# Nanobody design against an S1 motif domain-containing protein

Target, an S1 motif domain-containing protein from Planctomycetota (possibly a single domain of it): MIKGIQEQTGTTIEVEEDGTIYISCLGGDGHLRAREIIESITQPPEVGRIYEQAKVVSVKDFGVFVEIVPGVEGLCHISELSEGYVKNVEDVCKMGDLISVKLILIDDQGRLKLSRKAALIETKKKQKPEEK

Starting nanobody: DVQLQESGGGSVQAGGSLTLSCTASGLGYYNNLMGWYRQAPGKERELIATIDSDGTTYYKDSVQGRFIITRDNTGDNTKSTVTLQMNRLKPEDTAVYYCNTFDIYLRRETWGQGTRVTVSS

Structure prediction before any mutation:
């Protein structure tokens, strides 16, 4: 599938372990066509996955909307922004920030529930092994 | 269009209780995030409690343990009633209380007209 898209669009497509897809070409606009094809067949977001470098695209009193991949947004509720109590969303997140969030639930209405708290906890486990 | 009907405000002595109610109708195909805000005299409006359709709640620390938000989604998800039980009221709880709903799919916010709560010392 990726090989066919690369041939059809004249691009190089790389997929990292975290699911990040890099599309490049030497010239022209083949990367735009390849992206459109990939987006049209991309699997739904996966519960349990951490999305690093996700962009805060809207800030509300009750949380932030975060773009985890192009065209796909979820809500990180104020209760999920930090390990501790958050008094105001603006104290933790600002418009345009790049943050790590974990997709913790896709509800029965298709809403993506994100957690910065869960992502922070999981990152600490990777950086601080049990026996130090 | 989403319409909000608020009720339950009034005056009470410190230590007393009040219950606010907010019925949202016209919600469309999806449940909304609902909550309560308040605006004390001379202050900015602040979020004090939210409740998601799955029952997940958030409380500002100033009301944690005293206020209880509950939500009842009736019918075919076109009507929701949110209740704020306010216990052990203090004079600093005096404010206009606003019901809020946010349609997460449409990214549209709707506000109630406000319900005055006065707590006398």
């Amino acid at each position: 599938m990726i090989k066919g898209i690369q041939e059809q669009t004249g691009t190089t497509i790389e997929v990292e372990e975290d699911g990040t897809i890099y599309i490049s070409c030497l010239g022209g606009d083949g990367h735009l066509r390849a992206r459109e094809i990939i987006e049209s067949i991309t699997q739904p977001p996966e519960v349990g996955r951490i999305y690093e470098q996700a962009k805060v695209v809207s800030v509300k009193d009750f949380g932030v909307f975060v773009e985890i991949v192009p065209g796909v947004e979820g809500l990180c509720h104020i209760s999920e922004l930090s390990e501790g109590y958050v008094k105001n969303v603006e104290d933790v997140c600002k418009m345009g920030d790049l943050i790590s969030v974990k997709l913790i639930l896709i509800d029965d209405q298709g809403r993506l529930k994100l957690s910065r708290k869960a992502a922070l906890i999981e990152t600490k486990k990777k950086q601080k092994p049990e026996e130090k | 269009d989403v319409q909000l009907q608020e009720s339950g405000g009034g005056s009470v002595q410190a230590g007393g209780s009040l219950t606010l109610s907010c019925t949202a109708s016209g919600l469309g195909y999806y449940n909304n995030l609902m909550g309560w805000y308040r605006q004390a005299p001379g202050k900015e409006r602040e979020l004090i409690a939210t409740i998601d359709s799955d029952g997940t709640t958030y409380y500002k620390d100033s009301v944690q343990g005293r206020f209880i938000i509950t939500r009842d989604n009736t019918g075919d998800n076109t009507k929701s009633t949110v209740t704020l039980q306010m216990n052990r009221l203090k004079p600093e709880d005096t404010a206009v209380y606003y019901c809020n709903t946010f349609d997460i799919y449409l990214r549209r916010e709707t506000w109630g007209q406000g319900t005055r709560v006065t707590v006398s010392s």

The site combines exposed hydrophobic target residues (Phe62, Phe65, Leu75), a basic pair (Arg111, Lys113), His77 and a loop carrying Tyr85. The starting binder lays CDR3 over the hydrophobic residues and CDR2 against the basic pair, His77 and the loop. Numbering is sequential along each chain and follows no antibody scheme.

Nothing here is measured in a lab: both the structures and the effects of mutations are computed predictions. Each design is built on and compared with the reference, the best design so far, and its mutations carry forward only if it becomes the new reference.

## CDR2 and CDR3 across the site

The predicted effect of isoleucine in place of Thr50 and serine in place of Tyr58 is that binding gets much weaker. In the reference, Thr50 hydrogen-bonds to target His77, while Tyr58 rests against target Ile78 and Tyr85 and hydrogen-bonds to the Val86 backbone. The mutant cannot be placed reliably on the target. Isoleucine lacks a hydroxyl and serine lacks tyrosine's reach, so either could be responsible.

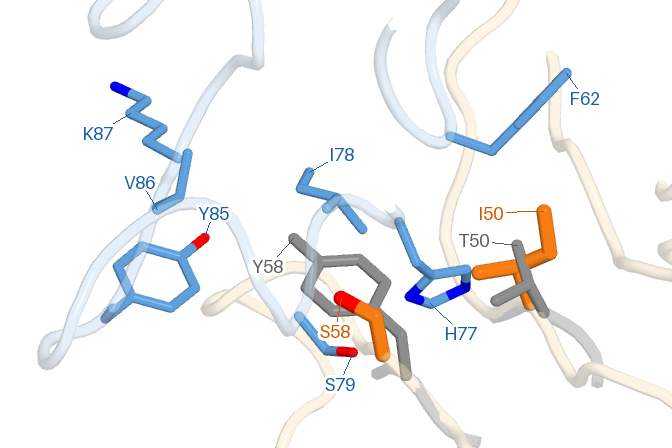
Serine in place of Tyr58 and isoleucine in place of Thr50, with old side chains gray, new ones orange, and target residues including His77, Ile78 and Tyr85 blue. Each close-up shows one of several predicted models, with close polar atoms joined by dashes; the text counts only contacts that most of the models share.

For binding to the target, phenylalanine in place of Asp54 with lysine in place of Arg107 is predicted to be harmful. Lys107 keeps arginine's contact with target Phe65 and its salt bridge to Glu73. Phe54 trades a salt bridge with target Lys113 for packing against Leu105, Asp107 and Lys113, and binder Asp52 loses its bridge to target Arg111. Lost charge pairing is a plausible cause, though neither mutation is tested alone.

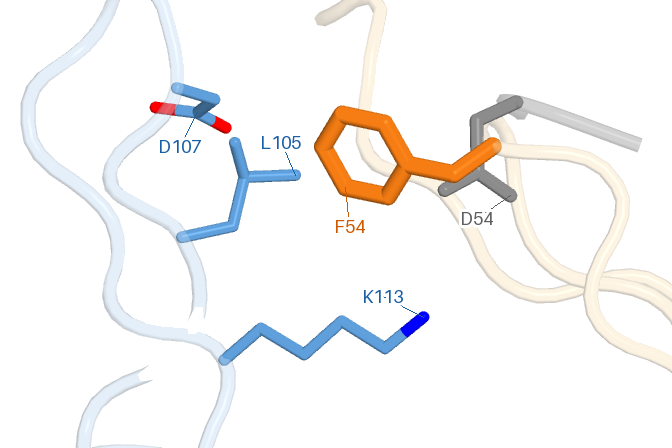
Phenylalanine in place of Asp54, with target Leu105, Asp107 and Lys113.

Once lysine is put in place of Asp54, the modelled interaction is severely undermined. No dependable pose emerges, but a positive charge where aspartate paired with target Lys113 probably turns attraction into repulsion.

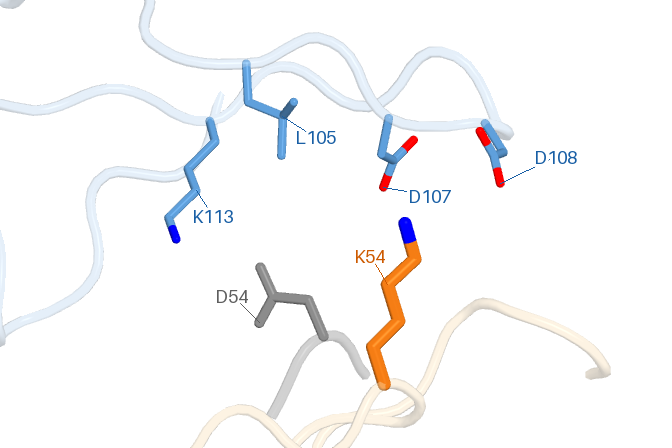
Lysine in place of Asp54, with target Leu105, Asp107, Asp108 and Lys113.

With phenylalanine in place of both Asp52 and Tyr58, binding is expected to get much weaker. The mutations remove the carboxylate that bridges target Arg111 and Lys113 and the hydroxyl suited to bonding with the Val86 backbone. The complex is too uncertain to show which loss matters more.

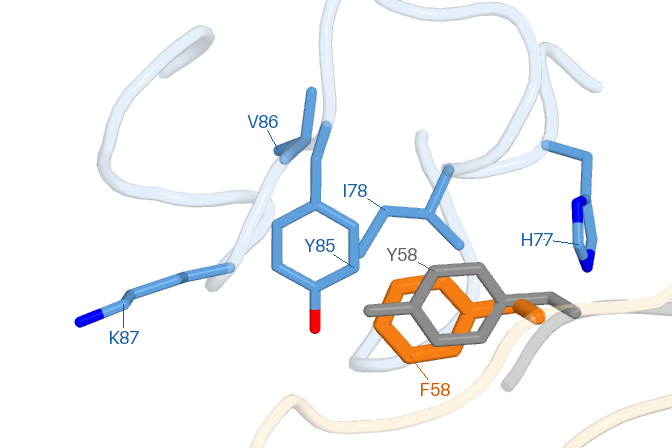
Phenylalanine in place of Tyr58, with target Ile78, Tyr85 and Val86.

For predicted binding, leucine in place of Thr50 with tryptophan in place of Tyr58 is harmful. Trp58 retains tyrosine's contacts with target Ile78, Tyr85 and Val86. Leu50 lies against target Phe62 and His77 without threonine's hydrogen bond, while binder Leu33, Tyr37 and Leu47 each lose a contact. The bulkier pair may keep these neighbours from settling onto the target.

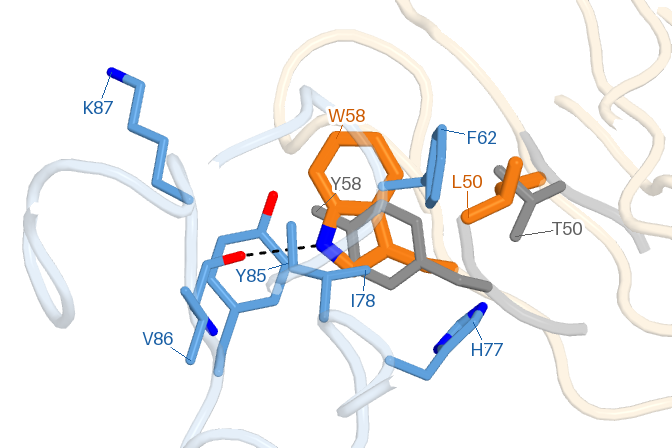
Tryptophan in place of Tyr58 and leucine in place of Thr50, with target Phe62, His77, Ile78 and Tyr85.

With asparagine in place of Tyr58 and leucine in place of Phe102, the computed interaction is greatly weakened. In the reference, Phe102 of CDR3 sits against target Lys60, Phe62 and Phe65, and Tyr58 holds the Tyr85 loop. The mutant has no trustworthy pose, perhaps because both patches lose an aromatic partner at once.

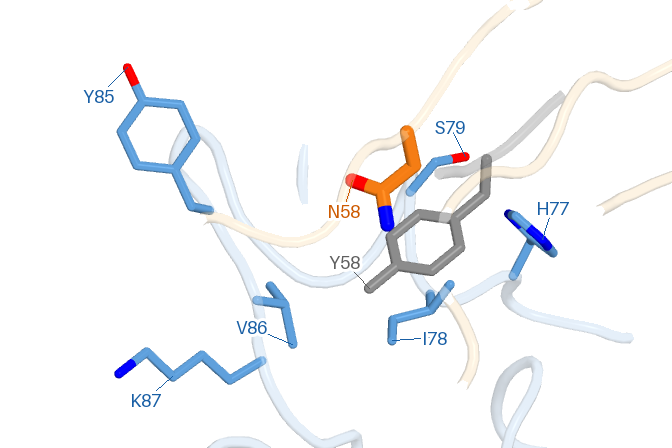
Asparagine in place of Tyr58, with target Ile78, Tyr85 and Val86.

## Around Asp52 and the basic pair

The predicted effect of glutamine in place of Ile51 is that binding gets stronger, and this design becomes the reference. Neither residue at this CDR2 position touches the target consistently. Binder Thr56 gains a hydrogen bond to target Lys113, while target His77 loses its contact with binder Leu33 and its hydrogen bond to Thr50. The effect seems indirect, and these contacts do not clearly explain it.

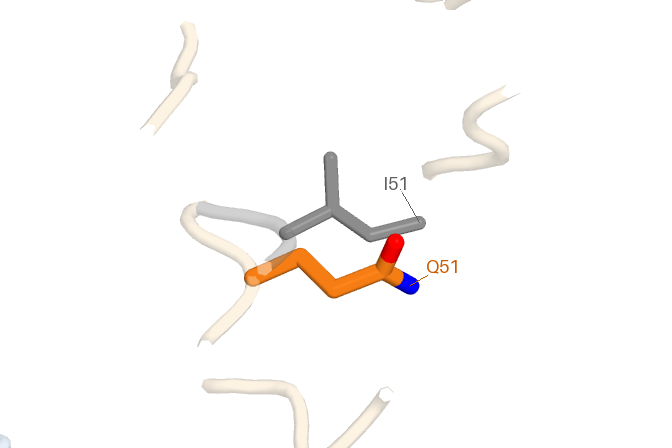
Glutamine in place of Ile51, with no target residue near enough to draw.

For binding, tyrosine in place of Asp52 is predicted to be harmful. Aspartate forms a salt bridge with target Arg111 in this reference, whereas tyrosine leans on Lys113. A neutral ring appears to be a poor substitute for an acid beside this basic pair.

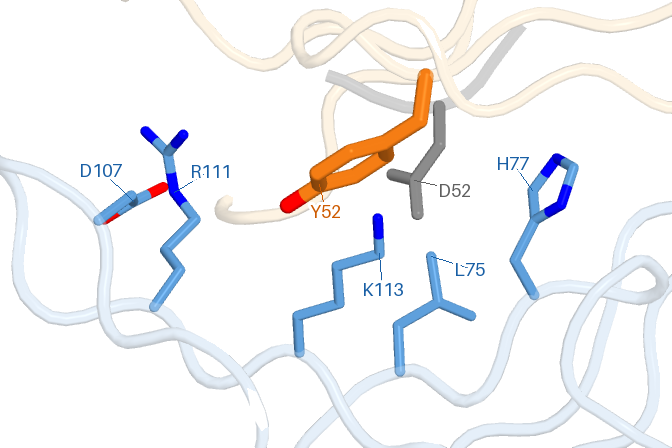
Tyrosine in place of Asp52, with target His77, Arg111 and Lys113.

Once phenylalanine stands in place of Asp52 and valine in place of Ile104, the predicted interaction is badly undermined. Phe52 exchanges the bridge to target Arg111 for contact with Leu75. In CDR3, Val104 keeps target Phe65 but also swaps Arg111 for Leu75. Both positions let go of Arg111, which may account for the size of the loss.

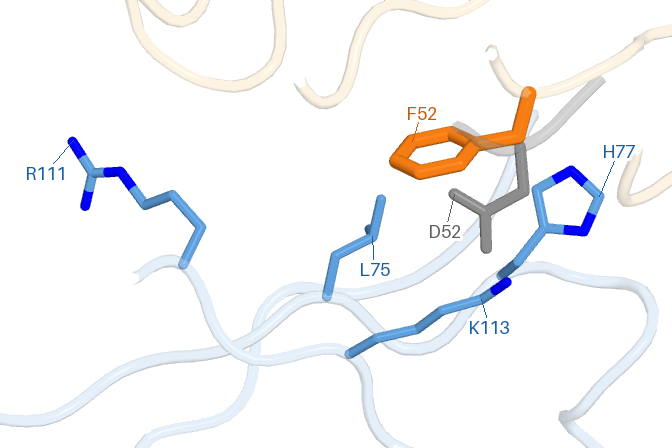
Phenylalanine in place of Asp52, with target Leu75, Arg111 and Lys113.

## CDR1 and the Gln109 loop

With valine in place of Asn31 and tyrosine in place of Asn32, binding is expected to get stronger, and both join Gln51 in the reference. Asn31 only grazes target Asp107, whereas Val31 nestles against target Gln109 and hydrogen-bonds to it through its own backbone. The backbone of binder Tyr29 also bonds to Gln109. Position 32 has no stable contact before or after, but could help shape the loop, so the credit belongs to the pair.

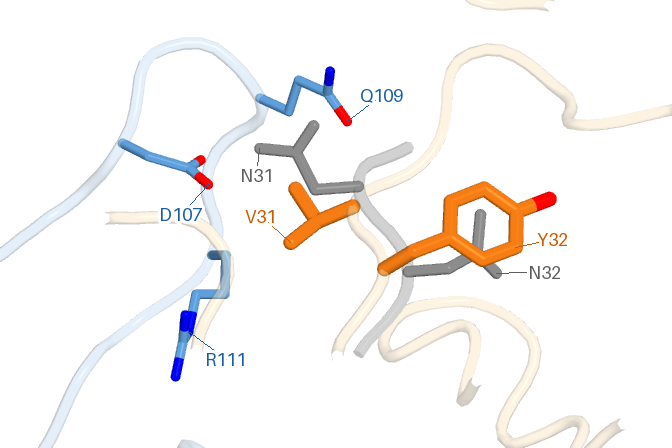
Valine in place of Asn31 and tyrosine in place of Asn32, with target Asp107, Gln109 and Arg111.

## CDR2 and the hydrophobic patch

For modelled binding, asparagine in place of Asp54 with threonine in place of Ile104 is harmful. Asn54 touches target Leu105 and gives up the Lys113 salt bridge. The smaller, more polar Thr104 keeps target Phe65 but loses Leu75 and Arg111, and binder Asp52 also parts from Arg111. Reduced charge and reduced packing may both contribute.

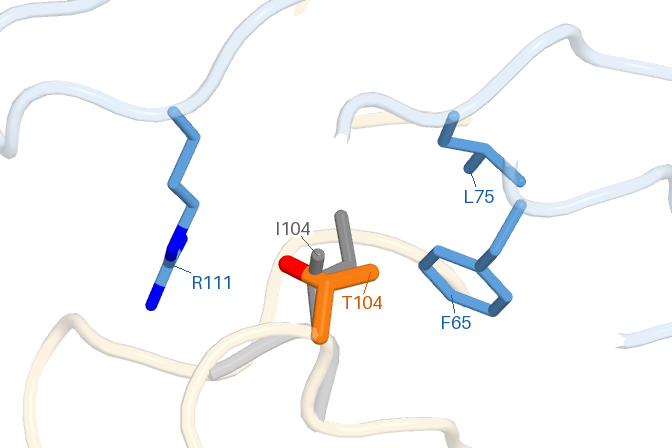
Threonine in place of Ile104, with target Phe65, Leu75 and Arg111.

Once glutamate is put in place of Thr56, the computed interaction is severely undermined. Threonine's hydrogen bond to target Lys113 disappears, and Glu56 instead touches Ser79 and bridges to Lys117, close to the negative Glu80. Binder Asp52 loses its bridge to target Arg111, and hydrogen bonds to target Gln109 and Tyr85 go too. The new ion pair apparently cannot offset these losses.

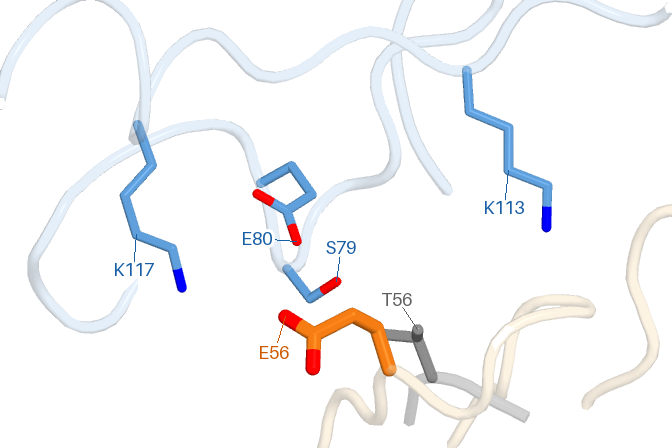
Glutamate in place of Thr56, with target Ser79, Glu80, Lys113 and Lys117.

The predicted effect of valine in place of Leu33 and asparagine in place of Tyr58 is that binding gets much weaker. In CDR1, Val33 keeps target Phe62 but no longer reaches Leu75. Asn58 retains only target Ile78, losing Tyr85 and the backbone of Val86 and Lys87, and binder Asp52 again loses target Arg111. Releasing the Tyr85 loop is a plausible cause.

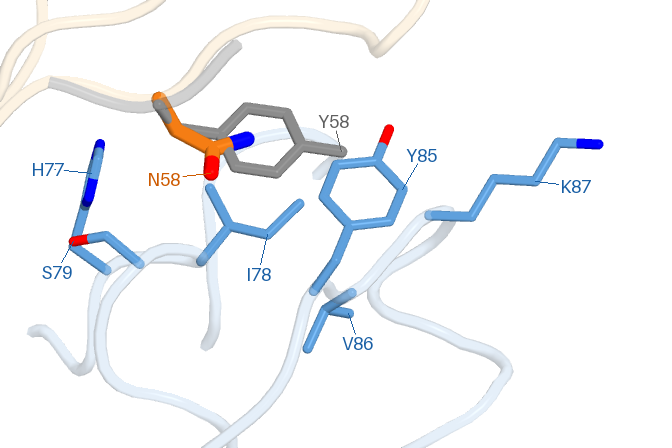
Asparagine in place of Tyr58, with target Ile78, Tyr85, Val86 and Lys87.

On the reference that now includes Val31 and Tyr32, tyrosine in place of Asp52 is predicted to be very harmful to binding. The ring lies against target Leu75, His77 and Lys113, but the salt bridges to Arg111 and Lys113 vanish. Aspartate pairs with both in this reference, which may be why replacing it costs more than before.

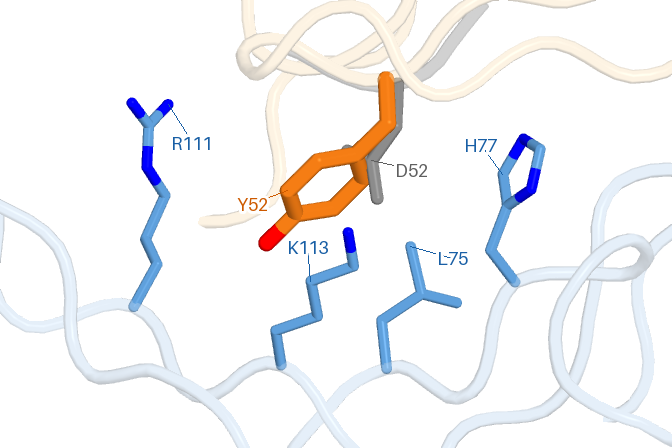
Tyrosine in place of Asp52, with target Leu75, His77, Arg111 and Lys113.

With valine in place of Leu33 and glutamate in place of Thr56, the predicted interaction is strengthened, and both mutations are kept. Val33 again holds target Phe62 and gives up Leu75. Glu56 remains near target Glu80, but now hydrogen-bonds to Ser79 and replaces threonine's hydrogen bond to Lys113 with a salt bridge. Binder Thr50 regains its hydrogen bond to target His77. Since Glu56 alone fares much worse, the smaller Val33 may let CDR2 settle in a way that suits glutamate.

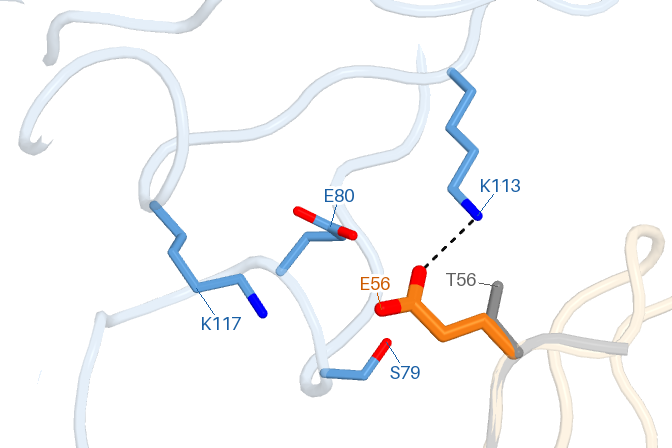
Glutamate in place of Thr56, shown with target Ser79, Glu80, Lys113 and Lys117.

## The whole interface

The best design carries Val31, Tyr32, Val33, Gln51 and Glu56. Its interface is modelled with confidence, and it is predicted to bind far better than the starting nanobody.

Final sequence: DVQLQESGGGSVQAGGSLTLSCTASGLGYYVYVMGWYRQAPGKERELIATQDSDGETYYKDSVQGRFIITRDNTGDNTKSTVTLQMNRLKPEDTAVYYCNTFDIYLRRETWGQGTRVTVSS

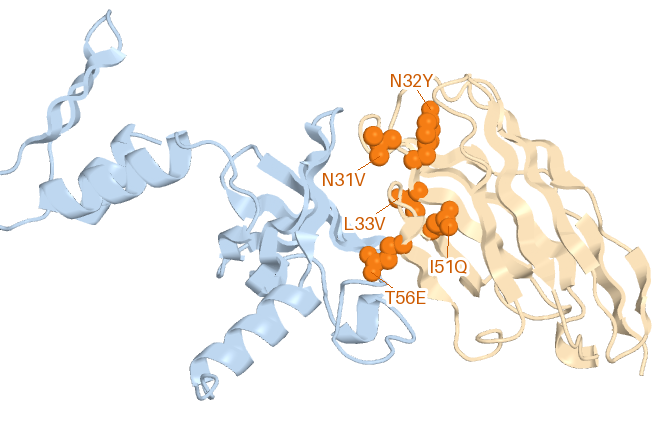
The final complex, with the target pale blue, the binder pale orange and side chains that differ from the start as orange spheres.

The predictions favor an acidic CDR2 facing target Arg111 and Lys113: aspartates at binder positions 52 and 54, plus glutamate at 56 when Val33 accompanies it. They also favor glutamine at 51, apparently indirectly, and Val31 with Tyr32 in the loop facing target Gln109.

The favored design keeps Tyr58 against the target's Tyr85 loop, the small hydroxyl-bearing Thr50 beside target His77, hydrophobic Phe102 and Ile104 over target Phe62, Phe65 and Leu75, and positive Arg107 opposite target Glu73. These binder positions are only mutated alongside others, so their individual importance is less certain.

The predictions argue against aromatic rings at 52, a neutral or positive residue at 54, small side chains at 58, and Glu56 while Leu33 remains.